The target, a type II toxin-antitoxin system RelE/ParE family toxin from Selenomonadaceae: MNYSVKLADTAKQDLREIAIRIAQKAKDIEVAKKFVLELREECKELASLPDRGAFPKDRILRSSGYRYIVYKEYIIFYLIDNERHIVNIMSIFNAKKDYFRVMRKYI

The starting design, a 69-residue minibinder: MRRFFVVDLNDFFIFDVEASDNPREVARLLGIPNARPYFKNPKDGLAYLFRYVDEDGKERYLLIFRERA

Structure prediction before any mutation:
Amino acid sequence: MNYSVKLADTAKQDLREIAIRIAQKAKDIEVAKKFVLELREECKELASLPDRGAFPKDRILRSSGYRYIVYKEYIIFYLIDNERHIVNIMSIFNAKKDYFRVMRKYI
Amino acid sequence: MRRFFVVDLNDFFIFDVEASDNPREVARLLGIPNARPYFKNPKDGLAYLFRYVDEDGKERYLLIFRERA
């Protein structure tokens, strides 16, 4: 069964910040394109495998139903709406920038 | 003419466009003439971030890579 993968407004904001960093730092457009394509593909895999993500250590996030997947230094948090067959991508953030807090609190 | 690789950040839709080396021309060819440059720290010449308002009144963004000739 395939789910529809959607980006919540918070995740769109996260992507915008990622896009700004790419625009600022890209020296090789092919490397930047590959990164964006691979990030997208990781998110789209949830359409057929919505349960593949791990559960976070944070009790509030876990009890709220959050799962996550990891792509490079990015952690993608999502919720599954089984009634509507939707995977909602809720946030995409860089674990390296707050590695200690993120690794201890959420993963 | 120049090639642009476009990412629609609303749904991760990705496509290529050929246009003059003018960001407004890219927006026009994409059918969103009300799109305008949005940038916190734009420049370097390789990528742009455009902002537009969709039919529902929500802000949407395009990340556009300017490919080498």
């Amino acid at each position: 069964m395939n789910y529809s993968v959607k980006l919540a407004d918070t995740a769109k904001q996260d992507l915008r910040e990622i896009a700004i960093r790419i625009a600022q730092k890209a020296k090789d457009i092919e490397v930047a394109k590959k990164f964006v394509l691979e990030l997208r593909e990781e998110c789209k895999e949830l359409a057929s495998l919505p349960d593949r993500g791990a559960f976070p250590k944070d009790r509030i996030l876990r009890s709220s139903g959050y799962r996550y997947i990891v792509y490079k230094e990015y952690i993608i948090f999502y919720l599954i709406d089984n009634e509507r067959h939707i995977v909602n991508i809720m946030s995409i953030f860089n674990a390296k920038k707050d590695y200690f807090r993120v690794m201890r609190k959420y993963i | 003419m120049r090639r642009f690789f476009v990412v629609d950040l609303n749904d991760f839709f990705i496509f290529d466009v050929e246009a003059s080396d003018n960001p407004r021309e890219v927006a026009r060819l994409l059918g969103i003439p009300n799109a305008r440059p949005y940038f916190k720290n734009p420049k370097d010449g390789l990528a742009y971030l455009f902002r537009y308002v969709d039919e529902d009144g929500k802000e949407r963004y395009l990340l556009i890579f300017r490919e080498r000739a």

The target site is mostly helical, mixing nonpolar residues such as L15, A19, I20, I29 and V36 with charged ones such as R16, K33 and R40. All structures and binding effects described here are computed, not measured. Each step edits the reference, meaning the best binder so far. Initially this is the starting design, which cannot be placed reliably on the target.

## Step 1: F65L

If F65L goes into the binder, is the complex more or less stable? More stable, by prediction, so the variant becomes the reference. The binder now has a defined position, with L65 on strand 5 resting against target I29, A32 and K33. Leucine probably fits there better than the bulkier ring.

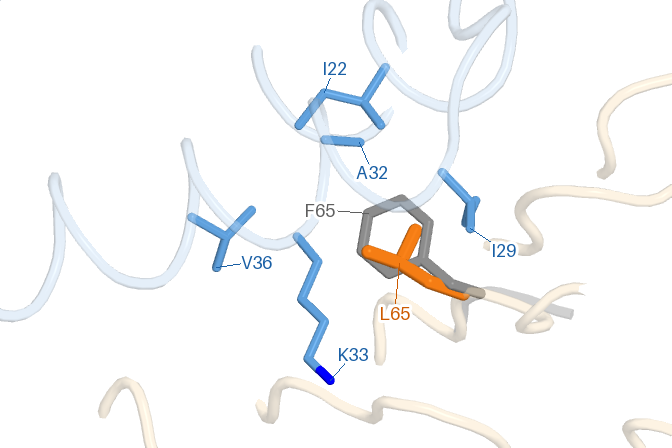
F65L beside target I29, A32 and K33, with the old side chain gray, the new one orange and target residues blue. Each close-up shows one of several predicted models, with close polar atoms joined by dashes; the text goes by what most predictions agree on, which may be fewer bonds.

## Step 2: Y61E

Is there any binding benefit from Y61E? None; it is a predicted liability and is dropped. Y61, on strand 5, lies against target R16, whereas the variant has no reliable placement. Glutamate could pair with arginine, but the ring's broad surface apparently matters more.

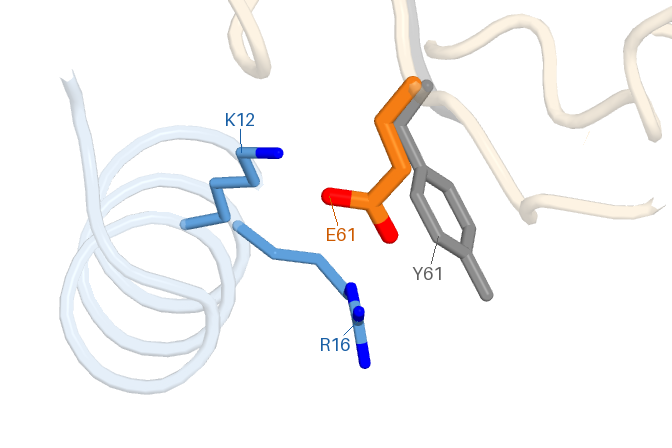
Y61E overlaid on the earlier pose, near target K12 and R16.

## Step 3: F5V

Is binding impaired by F5V? Yes, severely in the prediction, so F5 stays. This strand 1 ring contacts target K33 and L37. With valine, which may be too short to span them, the binder's position becomes uncertain.

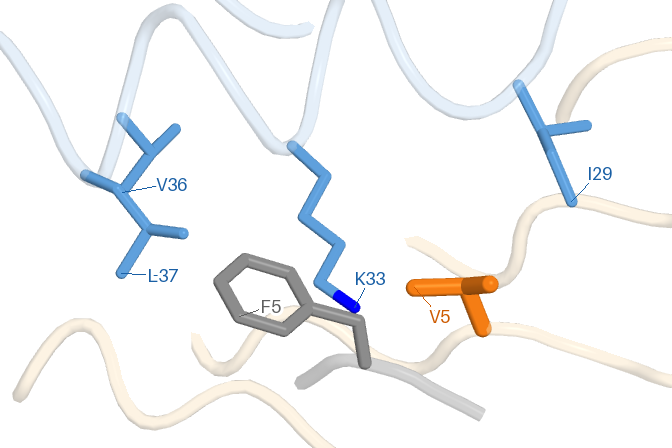
F5V with target K33, V36 and L37.

## Step 4: L65I

Is binding lower or higher after L65I? Predicted binding is much lower, and L65 remains. Leucine's fit against target I29, A32 and K33 gives way to an unresolved complex. The two residues are equal in size, which suggests that branching near the backbone is the problem.

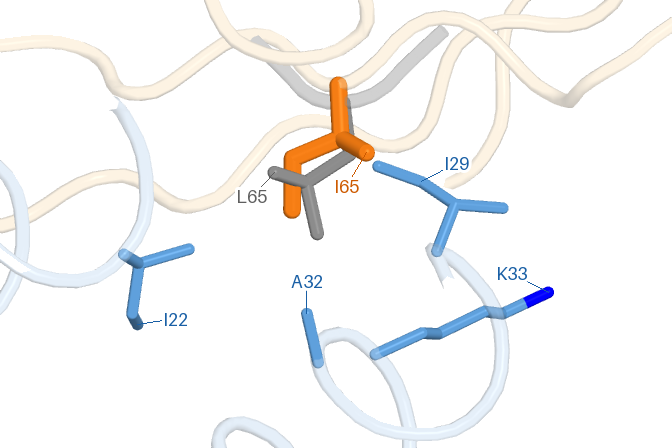
L65I overlaid on the earlier pose, near target I29, A32 and K33.

## Step 5: E67R

Can E67R be regarded as beneficial for engaging the target? No, it is computed to be highly detrimental and is discarded. Binder loop residue E67 forms a salt bridge with target K33, while sitting near the like-charged target E30. Arginine yields no dependable pose, possibly because it repels K33.

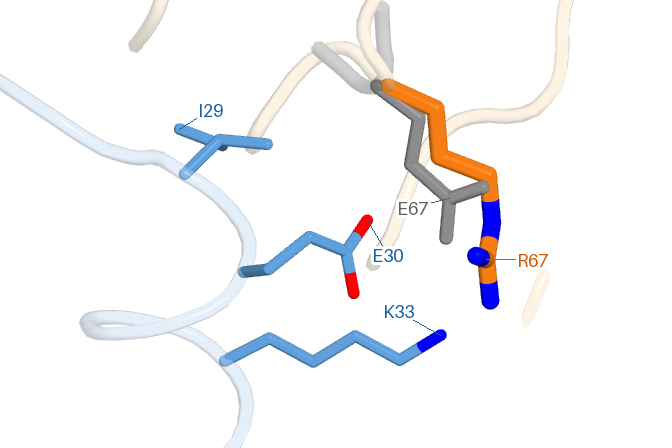
E67R overlaid on the earlier pose, near target E30 and K33.

## Step 6: E67Q

Would E67Q make the complex more or less stable? The modelled complex is more stable, and the edit is kept. A hydrogen bond to target K33 replaces the salt bridge. The neutral amide likely holds that partner while escaping repulsion from target E30.

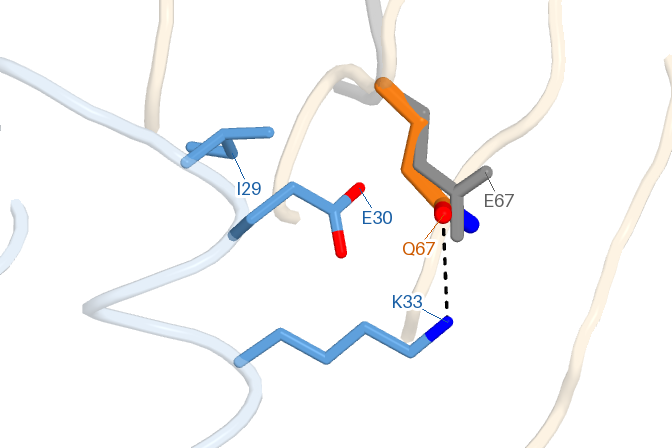
E67Q with target I29, E30 and K33.

## Step 7: L9Q

Does L9Q bring any binding benefit? None; it is a large predicted liability, and the reference stands. Binder loop residue L9 nestles against target L15 and A19, but the variant cannot be placed with confidence. A polar amide presumably suits that nonpolar patch poorly.

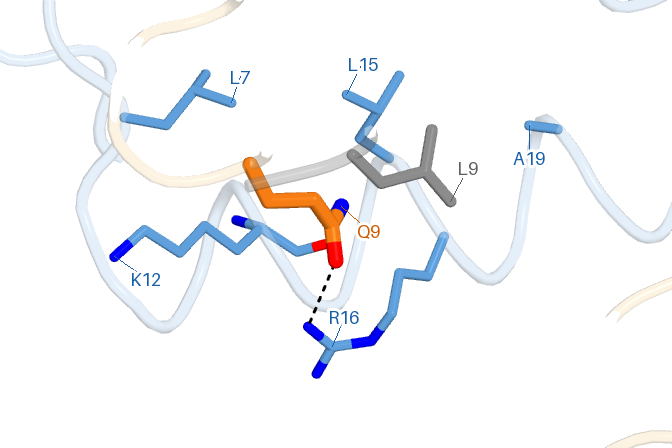
L9Q with target K12, L15, R16 and A19.

## Step 8: L49A

Does L49A impair binding? Yes, a large loss is predicted, so L49 stays. On strand 4, leucine meets target I20, whereas alanine only grazes target R16. The binder shifts, gaining some contacts but separating its F5, L9 and F12 from target L37, A19 and L39, respectively. Leucine's bulk seems to keep the sheet aligned.

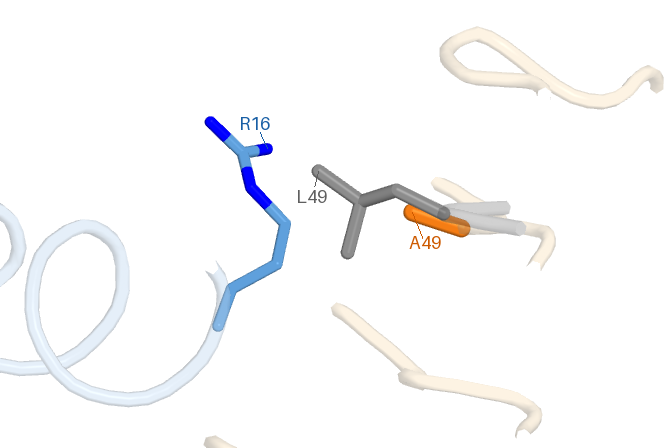
L49A near target R16, with the old binder overlaid on the new pose.

## Step 9: L65Q

Does L65Q leave binding lower or higher? Far lower, as modelled, and the edit is dropped. Leucine sits against target I29, A32 and K33, while glutamine leaves the pose in doubt. This spot appears to need nonpolar character as well as shape.

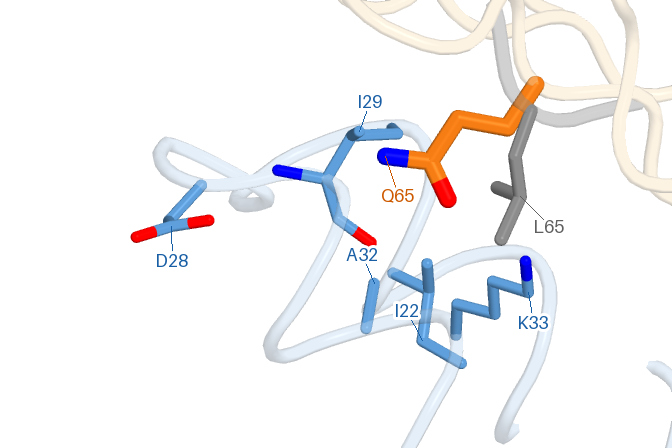
L65Q overlaid on the earlier pose, near target I29, A32 and K33.

## Step 10: F12A

Is F12A beneficial for engagement? No, it is predicted to be very detrimental, so F12 remains. From strand 2, F12 contacts target L15, L39 and R40, with a backbone hydrogen bond to R40. Alanine gives no settled placement, probably because it leaves that space unfilled.

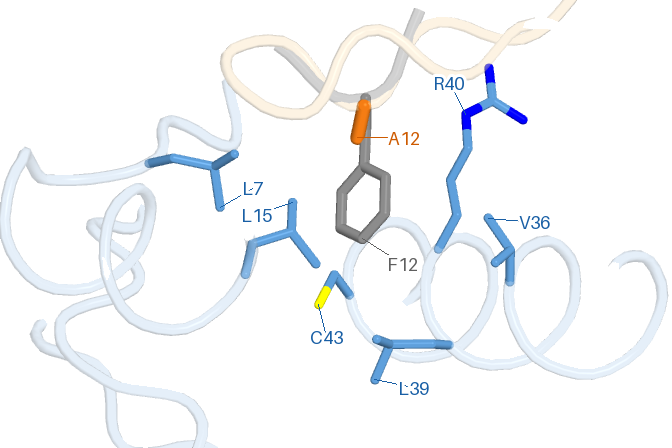
F12A overlaid on the earlier pose, near target L15, L39 and R40.

## Step 11: F13T

With F13T in the binder, is the complex more or less stable? It is expected to be more stable, and this becomes the reference. F13, on strand 2, has no consistent target contact. Threonine just brushes target R40, and binder I14 gains contact with target L37. These small changes do not clearly explain the gain.

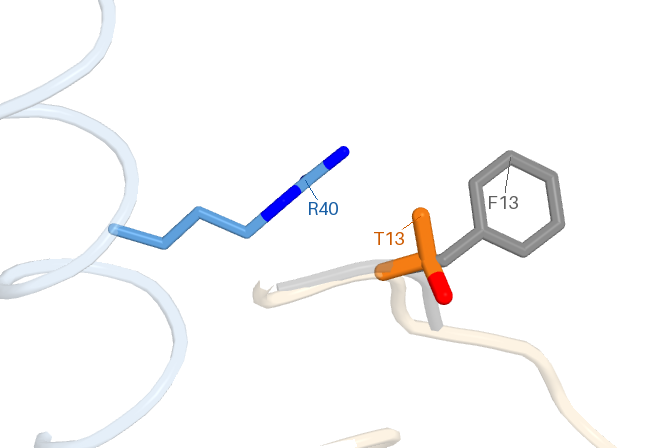
F13T with target R40.

## Step 12: I14V

Any binding benefit from I14V? Yes, a predicted benefit, and the edit is carried forward. On strand 2, isoleucine touches target L37 and R40, while valine keeps only R40. Binder F39 also parts from target Q24. These lost contacts leave the improvement unexplained.

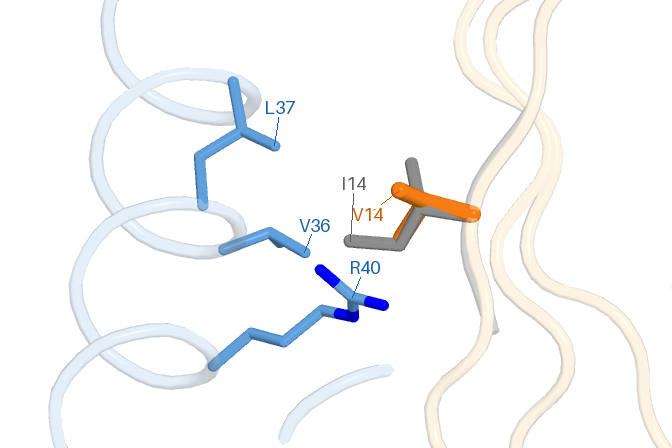
I14V with target V36, L37 and R40.

## Step 13: F5V

Is binding impaired by F5V in the current reference? Yes, predicted binding falls sharply, and F5 is retained. The ring covers target K33, V36 and L37, but valine reaches only K33, and binder Q67 loses its hydrogen bond. New contacts, including binder V14 with target L37, evidently do not compensate.

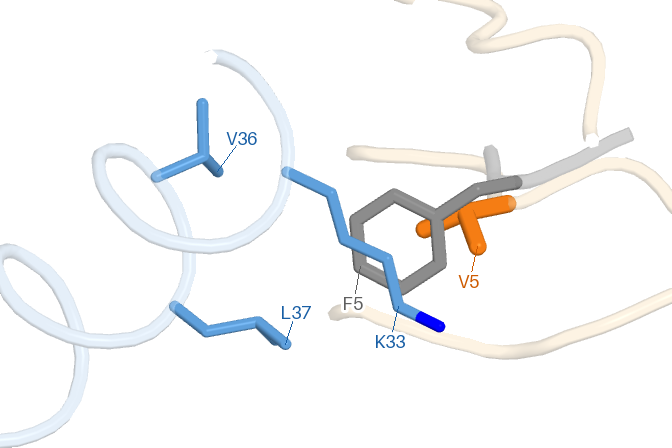
F5V beside target K33, V36 and L37.

## Step 14: L9Q

Is binding lower or higher when L9Q enters the current reference? Computed binding is much lower, so L9 stays. Glutamine trades target L15 and A19 for K12 and R16, hydrogen bonding to R16 and the K12 backbone. The binder moves, and its L49 and Y61 lose target I20 and R16, respectively. The new hydrogen bonds seem a poor exchange for nonpolar packing.

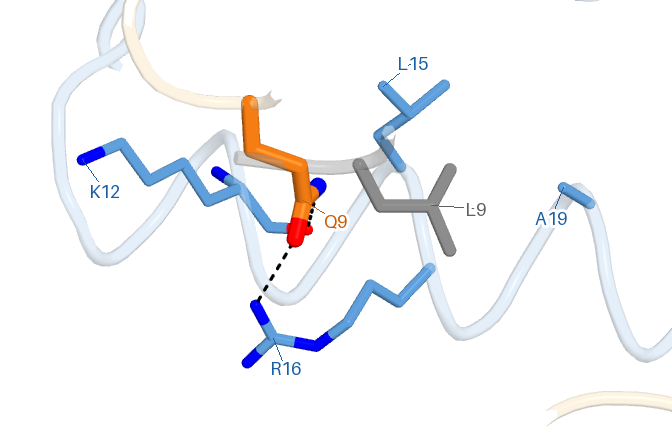
L9Q beside target K12, L15, R16 and A19.

## Step 15: F12M

Can F12M be counted as beneficial for engagement? No, it is predicted to be about neutral and is not adopted. Methionine preserves the contacts with target L15, L39 and R40, including the backbone hydrogen bond. Alongside the alanine result, this suggests that nonpolar bulk matters more than aromaticity.

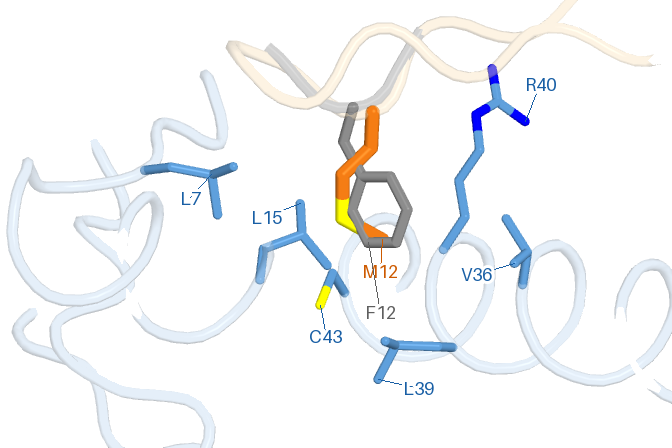
F12M with target L15, L39 and R40.

## Step 16: F39L

If the binder carries F39L, is the complex more or less stable? About equally stable in the prediction, so the reference is unchanged. In this binder loop, phenylalanine skims target A23, while leucine settles against target I20 and Q24. Binder Q67 also adds packing with target K33. Extra contacts need not mean a better design.

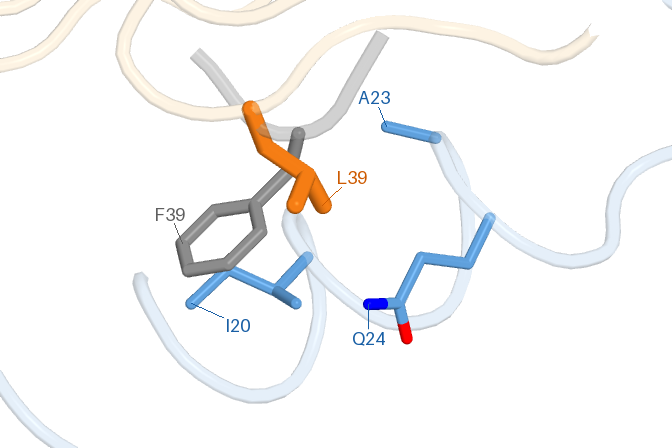
F39L with target I20, A23 and Q24.

## Step 17: V7I

Does binding benefit from V7I? No, it is a major predicted liability, and V7 stays. Either residue contacts target V36 from strand 1, but with isoleucine the binder shifts. Its L9, V14 and L46 lose target A19, R40 and K27, respectively, despite gains such as a salt bridge from binder R3 to target E30. The extra carbon may crowd a close fit.

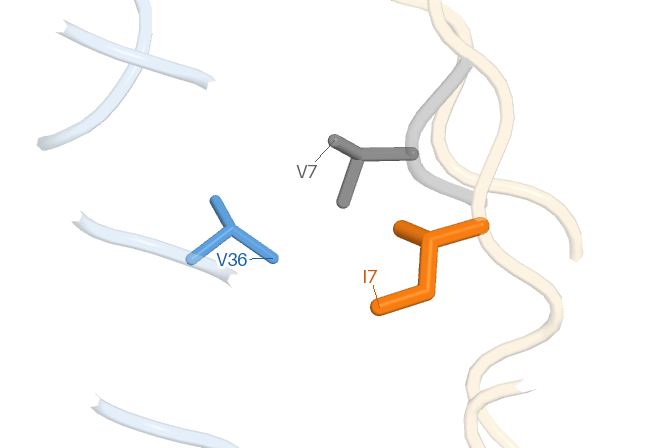
V7I with target V36.

## Step 18: L65V

Is binding impaired by L65V? Yes, heavily as modelled, and the edit is rejected. Valine meets target E30 instead of I29, A32 and K33. In the displaced binder, F12 loses its backbone hydrogen bond to target R40, and L63 leaves target A19. As with isoleucine, early branching seems ill suited here.

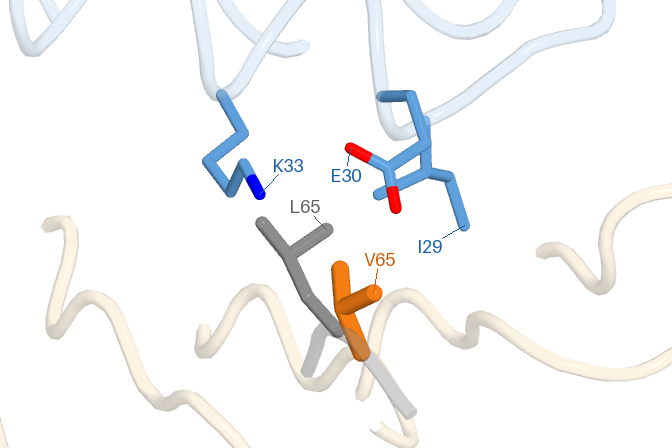
L65V near target I29, E30 and K33, with the old binder overlaid on the new pose.

## What the target wants

The best design carries F65L, E67Q, F13T and I14V. It is predicted to bind far better than the start, through a confidently modelled interface.

Its sequence: MRRFFVVDLNDFTVFDVEASDNPREVARLLGIPNARPYFKNPKDGLAYLFRYVDEDGKERYLLILRQRA

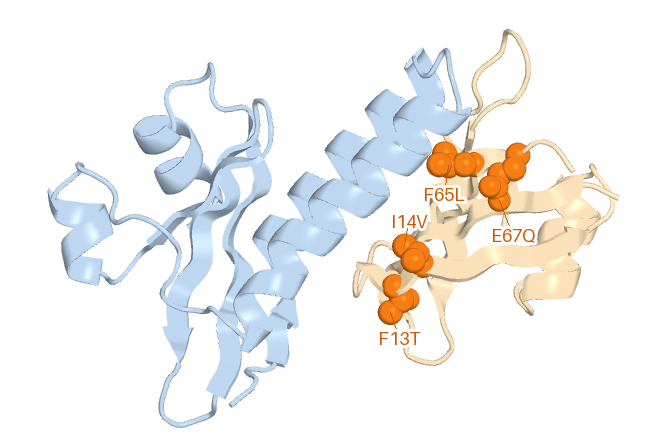
The whole final complex, with the target pale blue, the binder pale orange and the side chains changed by F13T, I14V, F65L and E67Q as orange spheres.

The predictions favor a closely fitted, largely nonpolar binder face across the target's helices. Binder position 65 prefers leucine against target I29, A32 and K33. Position 12 needs a large nonpolar residue, phenylalanine or methionine, against target L15, L39 and R40. Also favored are binder F5 over target K33, V36 and L37, a compact V7 at target V36, L9 at target L15 and A19, L49 at target A19 and I20, and Y61 along target R16. Binder L46, A47 and L63 make contacts too, but are untested.

At the binder's edges, the predictions favor neutral glutamine at 67 near target E30 and K33, with threonine at 13 and valine at 14 near target R40. They argue against trimming binder positions 5, 12 or 49 to small residues, enlarging 7, placing glutamine at 9 or 65, branching near the backbone at 65, and introducing glutamate at 61 or arginine at 67.